# Minibinder substitutions against microsporidian RNA polymerase subunit AC19

The starting design was a 92-residue minibinder that laid three helices against a mostly helical surface of its target, subunit AC19 of DNA-directed RNA polymerases I and III from Microsporidia.

Target sequence: MKGEDRIRILNTQTIQVEKEDHTIMNPLRWCISKNFYGENVELVGYTIPHPSDDASNLTIQFSNESSQTPPNLFKKMMEGLECMEAIGRKMESEIEKFEGKFNK

Starting design: SSPLAKLAKRLVDIFVLLYKLVLAIVKEDNPDLSDEEQEEIAKEIMEEIIEQIAEAVVEQLMQEGDYDKQEAFNFVYGFLTAMYNKALKIIN

The predicted pose of the binder on its target:
């Protein structure tokens, strides 16, 4: 799946992400909400406007109104994905420890 | 750079492998049980493993930052469970 083909900026606050649902969108929202680095986010949420569709709408409102631009919106989503990747690598490492226990 | 799909696929693939290993052990330990009974036991063991994995990940996060422990656990456990459920759909 290609991220660029699945992402469309709908307006200055909203990115549509195709072929994703709660499984990915909720962790992404959580990571963005933590404000670990980058431009500070006041509100973040997502919706699945049509449950039968394979698309989710991620809405991000920055604390600084002058930062509310499509480039910053995309940048914040990428920062959230980086956070997810870091945590996911910890998950992968822990799972592999269990796999090793069963593959003597 | 869109690592989201790759991360999800890698976690799901690992869970498919881990389930098969657990099931193999359950079958070896319980050869007289039906396939359905063996699978039920394997799934119970997987749920316990997922909880332990989540606890270990949360412990690492608490050492690295100022996280609310319960919130971090709900996040990690929920995500791992979602990946495991996707793995079960592939197996079934």
């Amino acid at each position: 799946m290609k991220g660029e083909d699945r992402i469309r900026i709908l307006n200055t606050q909203t990115i549509q992400v195709e072929k994703e649902d709660h499984t990915i969108m909720n962790p992404l929202r959580w990571c963005i909400s933590k404000n670990f680095y980058g431009e500070n986010v006041e509100l973040v949420g997502y919706t699945i406007p049509h449950p039968s569709d394979d698309a989710s709408n991620l809405t991000i409102q920055f604390s600084n109104e002058s930062s509310q631009t499509p480039p910053n919106l995309f940048k914040k989503m990428m920062e959230g994905l980086e956070c997810m990747e870091a945590i996911g690598r910890k998950m992968e490492s822990e799972i592999e420890k269990f796999e090793g226990k069963f593959n003597k | 750079s869109s690592p989201l799909a790759k991360l999800a696929k890698r976690l799901v693939d690992i869970f498919v492998l881990l389930y098969k290993l657990v099931l193999a052990i359950v079958k070896e330990d319980n050869p007289d049980l039906s396939d359905e009974e063996q699978e039920e036991i394997a799934k119970e063991i997987m749920e316990e493993i997922i909880e332990q994995i989540a606890e270990a990940v949360v412990e690492q996060l608490m050492q690295e930052g100022d996280y609310d422990k319960q919130e971090a656990f709900n996040f990690v456990y929920g995500f791992l469970t979602a990946m495991y459920n996707k793995a079960l759909k592939i197996i079934n």

Binder helices 1 and 2 followed the target's helical stretch from Leu81 to Phe102, mixing hydrophobic packing with a few polar contacts. Helix 3 and the loop before it covered the patch around target Pro27 and Trp30, and all three helices met target Met91.

All structures and binding changes here came from a computer model's assessment of each variant, not from measurement. Each trial altered the reference, meaning the best binder so far, and was compared with it. Substitutions were carried forward only when a variant became the reference. Residues belong to the binder unless marked as the target's.

Trial 1. Aspartate went in place of Glu71, a helix 3 residue that packed against and hydrogen-bonded to target Trp30 and formed a salt bridge with target Lys34. This was predicted to strengthen binding, and the variant became the reference. Asp71 made the same contacts, so they did not explain the gain; a shorter side chain may have held the charge more steadily.

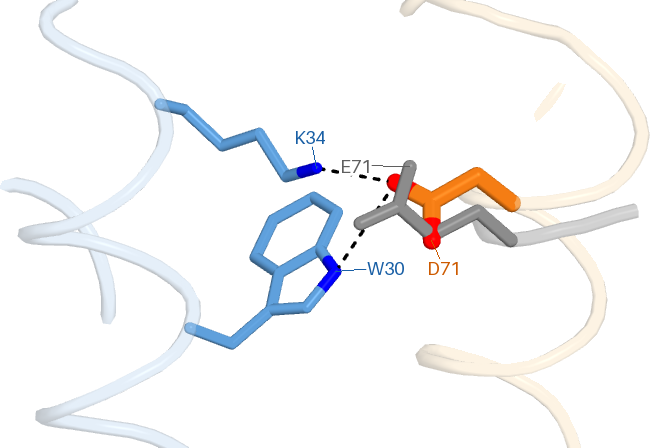
Aspartate (orange) in place of Glu71 (gray), with target Trp30 and Lys34 (blue). The close-ups each come from a single predicted structure, whose polar contacts are dashed; only those that persist from model to model count as bonds in the text.

Trial 2. This variant had methionine in place of both Arg10 and Gln60, and isoleucine in place of Phe79. Arg10 had paired with target Glu92, Gln60 had hydrogen-bonded to target Glu94, and Phe79 had touched target Pro27, Met84 and Met91. Predicted binding was essentially unchanged. Both polar bonds disappeared and Ile79 reached only target Met91, but new packing by Leu21 and Ala72 may have compensated.

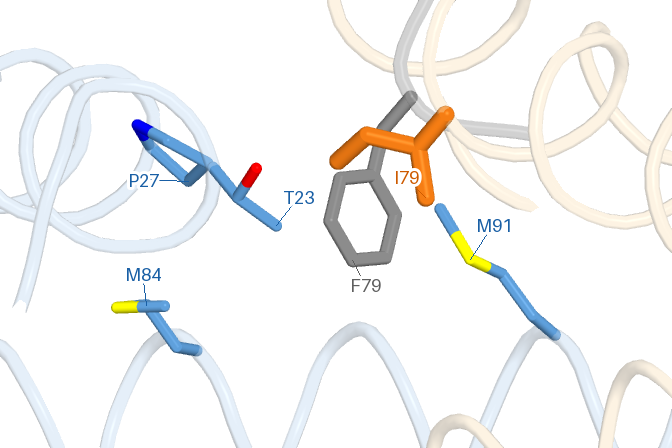
Isoleucine in place of Phe79, with target Pro27, Met84 and Met91.

Trial 3. Isoleucine was tried in place of Leu4, which lay against target Ile24, Leu81 and Met84 early in helix 1. Modelled binding stayed about level. Ile4 kept those partners and added target Glu85, suggesting that either hydrophobic shape fitted.

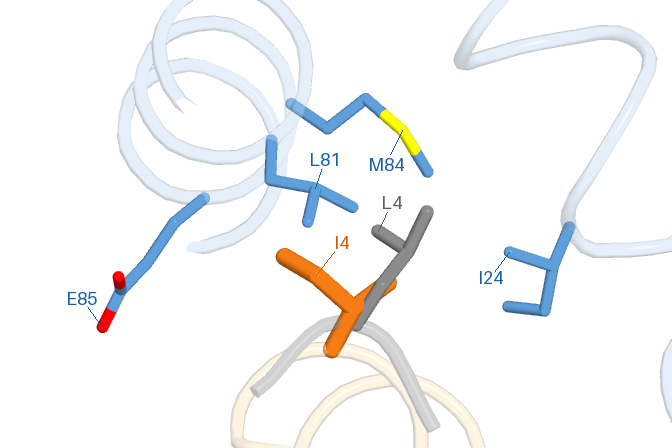
Isoleucine in place of Leu4, with target Ile24, Leu81, Met84 and Glu85.

Trial 4. Glutamate went in place of Leu7, which rested on target Gly88, and arginine in place of Ala72, which grazed target Trp30. The pair was predicted to weaken binding. The binder could not be placed reliably, leaving the new contacts unknown; the long arginine may have crowded the tryptophan.

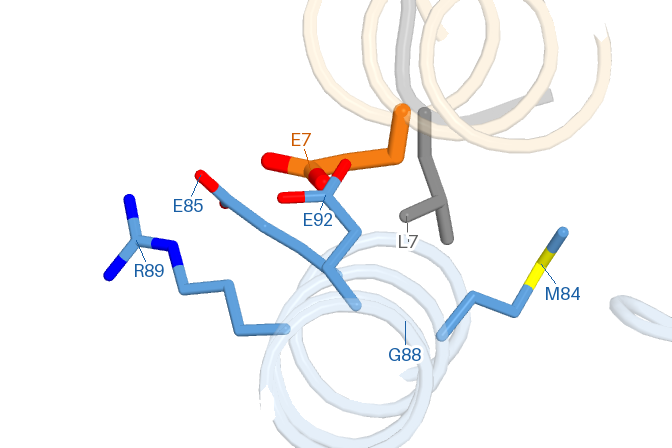
Glutamate in place of Leu7, with target Glu85, Gly88 and Glu92.

Trial 5. Helix 3 received serine in place of Phe75 and tyrosine in place of Phe79. Both rings had contacted target Pro27 and Met84, with Phe75 also on target Trp30 and Ile87, and Phe79 on target Met91. Binding was predicted to weaken greatly, and no dependable arrangement emerged. Losing a ring while adding hydroxyl groups probably suited this nonpolar patch poorly.

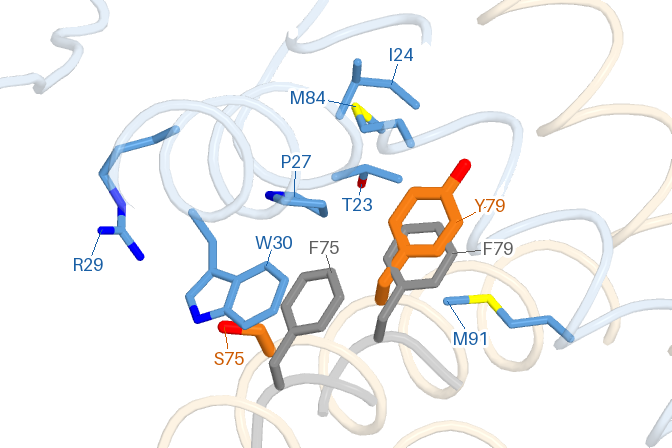
Serine in place of Phe75 and tyrosine in place of Phe79, with target Pro27, Trp30, Met84 and Met91.

Trial 6. Lysine stood in place of Arg10, the helix 1 salt-bridge partner of target Glu92. The prediction showed no clear change in binding. Lys10 bridged to both target Glu92 and Glu96, so an extra charge pair here seemed to be worth little.

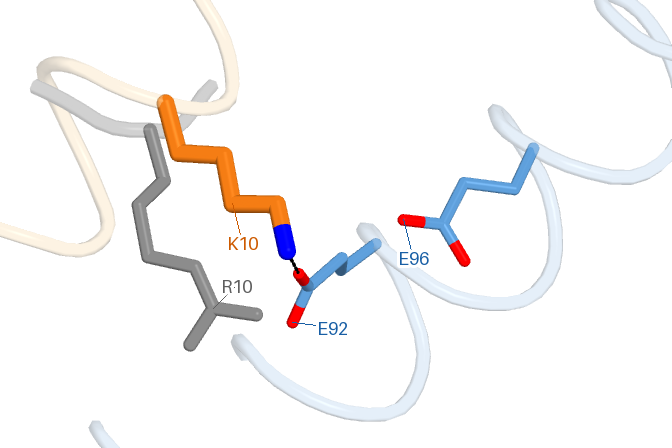
Lysine in place of Arg10, with target Glu92 and Glu96.

Trial 7. Proline went in place of Tyr67, the loop residue against target Trp30 and Phe36, and glutamate in place of Asp71, which held target Trp30 and Lys34. Together they were predicted to weaken binding sharply, and the binder's position became uncertain. Since the starting design had accommodated Glu71, the lost ring or a stiffened loop was the likelier cause, though proline was not tested alone.

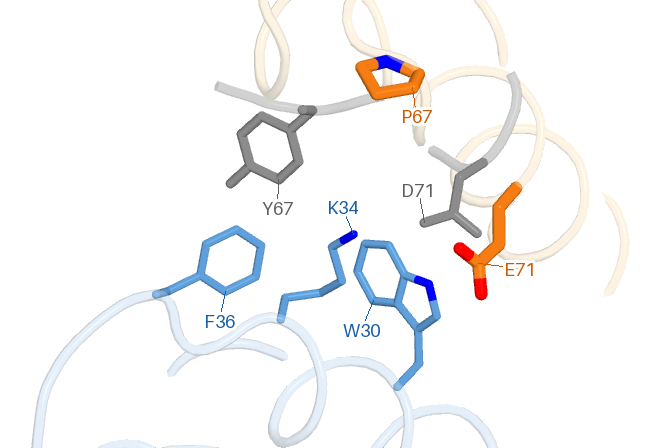
Proline in place of Tyr67 and glutamate in place of Asp71, with target Trp30, Lys34 and Phe36.

Trial 8. Leucine was put in place of Gln52, which leaned on target Phe98 from helix 2. Computed binding held about steady. Leu52 met the same ring, and its greater hydrophobicity apparently added little.

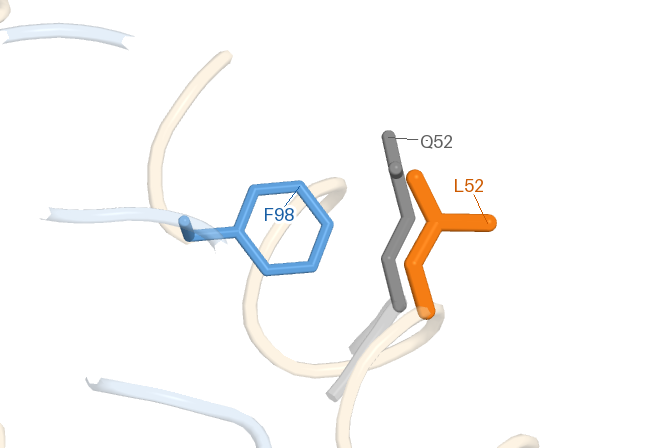
Leucine in place of Gln52, with target Phe98.

Trial 9. The substitutions were aspartate in place of Leu7, over target Gly88, and methionine in place of Phe75, among target Pro27, Trp30, Met84 and Ile87. Binding was predicted to remain much the same. Asp7 sat near the like charges of target Glu85 and Glu92, and Met75 retained only target Pro27 and Trp30. Fresh packing by Tyr67, Ala72 and Phe79 may have offset these drawbacks.

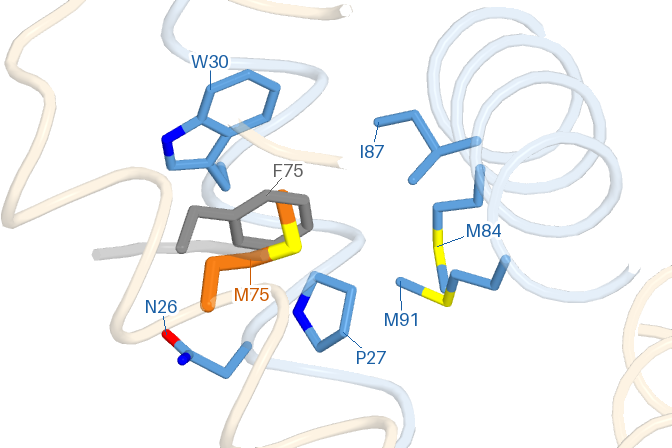
Methionine in place of Phe75, with target Pro27, Trp30, Met84 and Ile87.

Trial 10. Helix 1 took alanine in place of Leu11, which touched target Met91 and Glu92, and histidine in place of Ile14, which touched target Glu92 and Ile95. This was predicted to strengthen binding greatly, and both entered the reference. Ala11 had no lasting contact, while His14 hydrogen-bonded to target Glu92 and Glu99 and lay against target Ile95 and Glu96. Leu18, Leu21 and Met83 also gained contacts. A hydrogen-bond donor plausibly suited this acidic stretch, though the trial did not separate the two substitutions.

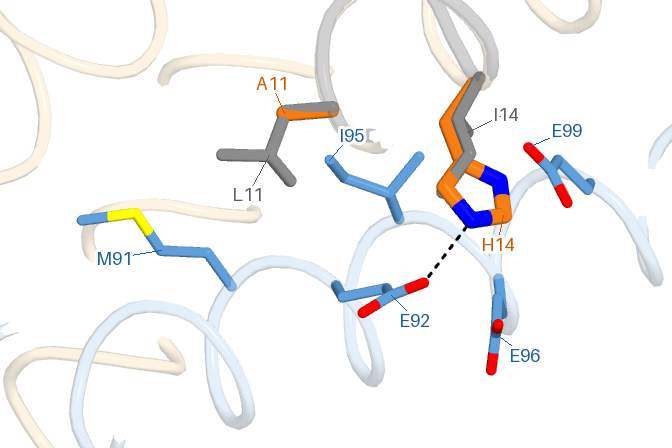
Alanine in place of Leu11 and histidine in place of Ile14, with target Met91, Glu92, Ile95 and Glu99.

Trial 11. Leucine went in place of Ala11, glutamine in place of Ile25, and isoleucine in place of Lys43. Of the old residues, only Ile25 had a steady partner, target Phe102. The set was predicted to strengthen binding, giving a new reference. Leu11 regained target Met91 and Glu92, Gln25 stayed on target Phe102, and Ile43 made no stable contact. Refilling the space at position 11 was a plausible but unisolated reason.

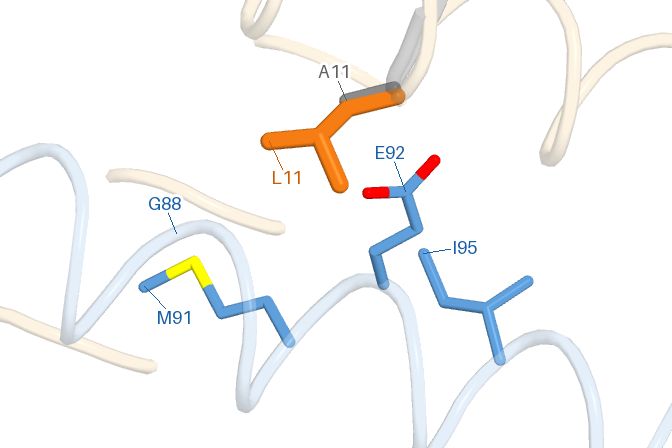
Leucine in place of Ala11, with target Met91 and Glu92.

Trial 12. Tyrosine was put in place of both Ile49, which met target Phe98 and Phe102, and Leu80, which met target Met91. Predicted binding weakened. Both tyrosines kept those partners, and Tyr80 added target Ile95 and a hydrogen bond to the backbone of target Met91, while Gln60 left target Lys90. Accommodating larger, more polar side chains may have cost more than the added contacts returned.

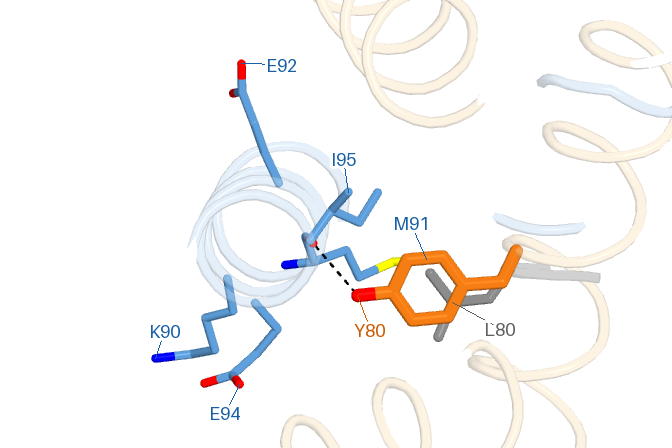
Tyrosine in place of Leu80, with target Met91 and Ile95.

Trial 13. This variant carried alanine in place of Gln38, glutamate in place of Gln63, and glutamate in place of Asp71. Only Asp71 had consistently engaged the target, at its Trp30 and Lys34. The combination was predicted to weaken binding. Glu71 kept the salt bridge but lost the hydrogen bond, and the other two stayed off the interface, consistent with a preference for the shorter acid.

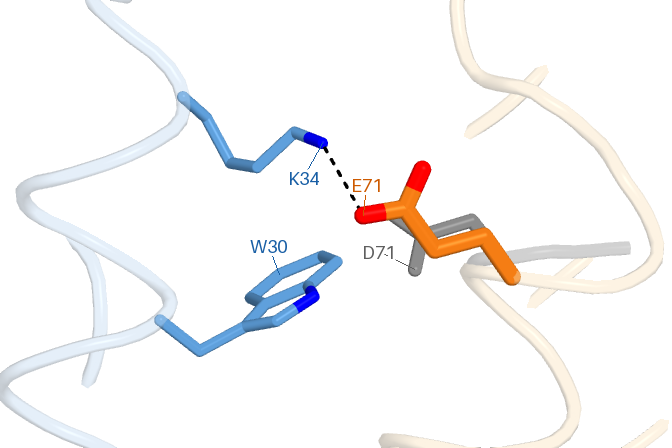
Glutamate in place of Asp71, with target Trp30 and Lys34.

Trial 14. Isoleucine went in place of His14, the hydrogen-bond partner of target Glu92 and Glu99. On its own, this was predicted to weaken binding. Ile14 merely touched target Glu92 and Ile95. The comparison isolated a benefit from histidine, most likely its polar bonds to the glutamates.

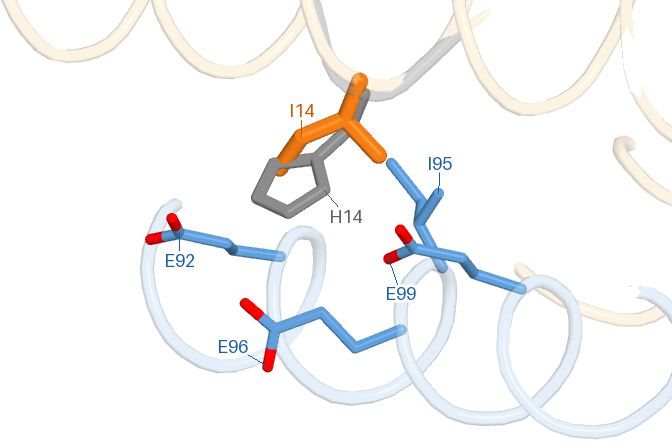
Isoleucine in place of His14, with target Glu92, Ile95, Glu96 and Glu99.

Trial 15. Tyrosine stood in place of Leu11 (on target Met91 and Glu92), tryptophan in place of Ile49 (on target Phe98 and Phe102), and phenylalanine in place of Tyr67 (on target Trp30 and Phe36). A large weakening of binding was predicted. All three kept their partners, and Tyr11 hydrogen-bonded to the backbone of target Gly88, but Leu7 and Gln52 lost their packing. The bulkier rings at 11 and 49 may have pushed these neighbours away.

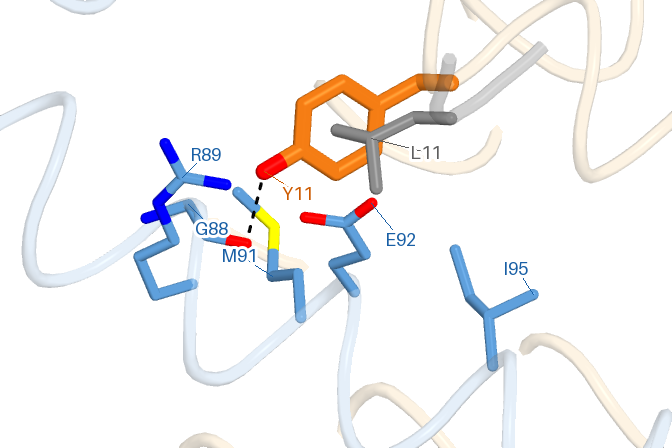
Tyrosine in place of Leu11, with target Gly88, Met91, Glu92 and Ile95.

Trial 16. Histidine went in place of Leu7 (on target Glu85 and Gly88), and methionine in place of both Val57 (on target Lys90 and Met91) and Phe79 (on target Pro27, Met84 and Met91). Modelled binding weakened. His7 lost target Gly88 and Met79 lost target Met84. Met57 kept its partners, but its length may have disturbed helix 2, where Ala56, Leu61 and Glu64 all gave up contacts.

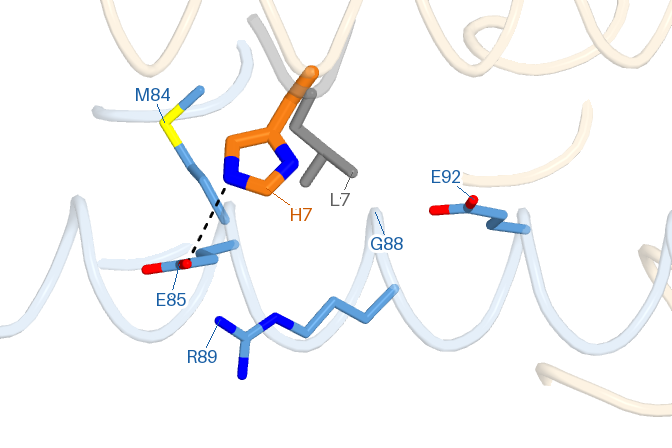
Histidine in place of Leu7, with target Glu85 and Gly88.

Trial 17. The binder received alanine in place of Phe15 (on target Ile95), glutamate in place of Gln60 (hydrogen-bonded to target Glu94), and tyrosine in place of Asp71 (bonded to target Trp30 and Lys34). These were predicted to weaken binding severely. Ala15 fell out of contact, Glu60 paired with target Lys90 but faced the negative charge of target Glu94, and Tyr71 offered only packing. Any of these could have contributed.

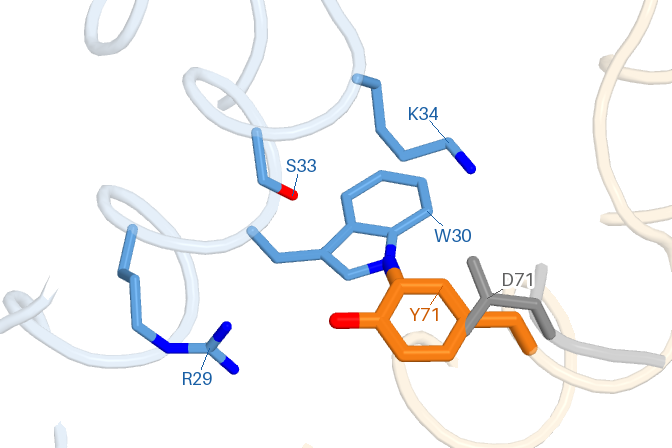
Tyrosine in place of Asp71, with target Trp30 and Lys34.

Trial 18. Lysine was tried in place of Ala56, which sat against target Glu94, with glutamate in place of Asp71, the partner of target Trp30 and Lys34. The prediction was for weaker binding. Lys56 touched target Glu94 without forming a salt bridge, and Glu71 kept both polar bonds. The contacts did not explain the loss, although it agreed with trial 1.

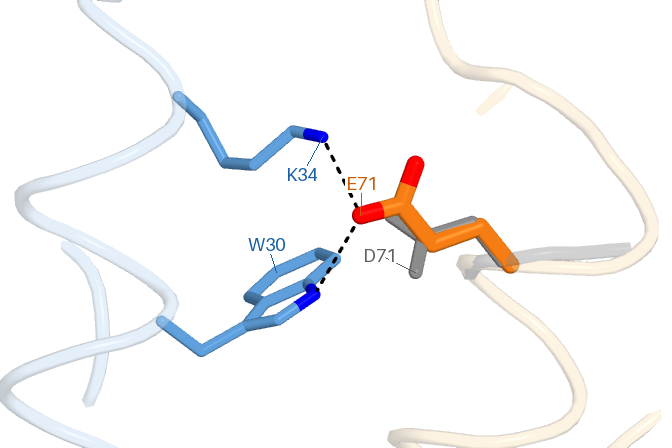
Glutamate in place of Asp71, beside target Trp30 and Lys34.

Trial 19. Tyrosine went in place of Leu11 (on target Met91 and Glu92), leucine in place of Gln25 (on target Phe102), and glutamate in place of Val57 (on target Lys90 and Met91). Binding was predicted to weaken greatly, with no trustworthy placement of the binder. A large ring and a charge around target Met91 may have disrupted the hydrophobic centre of the interface.

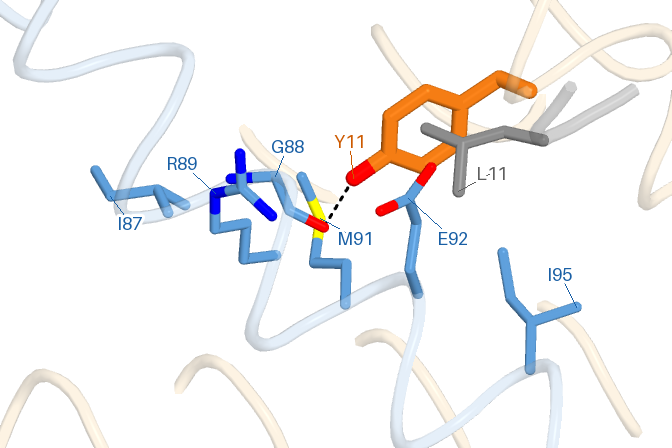
Tyrosine in place of Leu11, with target Gly88, Met91 and Glu92.

The best design overall came from trial 11 and was predicted to bind far more strongly than the start, with a confidently modelled interface. It carried histidine in place of Ile14, glutamine in place of Ile25, isoleucine in place of Lys43, and aspartate in place of Glu71.

Final design: SSPLAKLAKRLVDHFVLLYKLVLAQVKEDNPDLSDEEQEEIAIEIMEEIIEQIAEAVVEQLMQEGDYDKQDAFNFVYGFLTAMYNKALKIIN

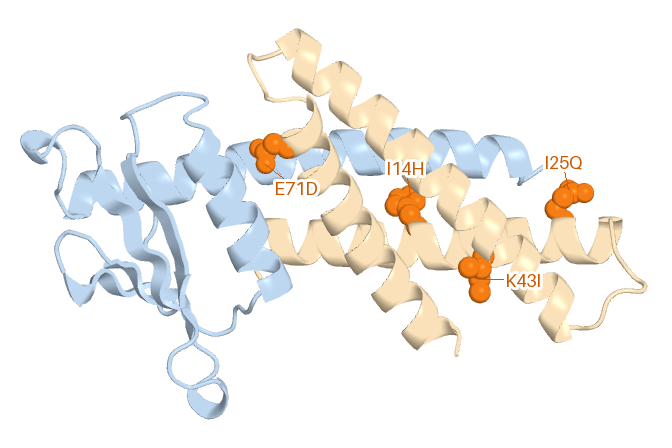
The final complex, with the target pale blue, the binder pale orange and side chains that differ from the start as orange spheres.

The predictions favored a hydrophobic centre with well-placed polar groups around it. Leu11, Val57, Phe79 and Leu80 surrounded target Met91, while Phe15, Leu18, Ile49 and Ile53 covered target Ile95 and Phe98, and Tyr67 and Phe75 lay against target Trp30. The clearest preferences, each isolated by a single substitution, were histidine over isoleucine at 14, between target Glu92 and Glu99, and aspartate over glutamate at 71, beside target Trp30 and Lys34. Positions 4, 10 and 52 tolerated the alternatives tried, and 75 and 79 each accepted another nonpolar side chain in one combination.

The evidence on what to avoid was less direct because those substitutions came in groups. The predictions went against variants with large aromatics at 11, 49 or 80, a longer or charged residue at 57, hydroxyl groups at 75 and 79, proline at 67, or alanine at 15 alongside glutamate at 60 and tyrosine at 71. They favored keeping the central aliphatic residues modest in size, even where a larger ring offered an extra hydrogen bond.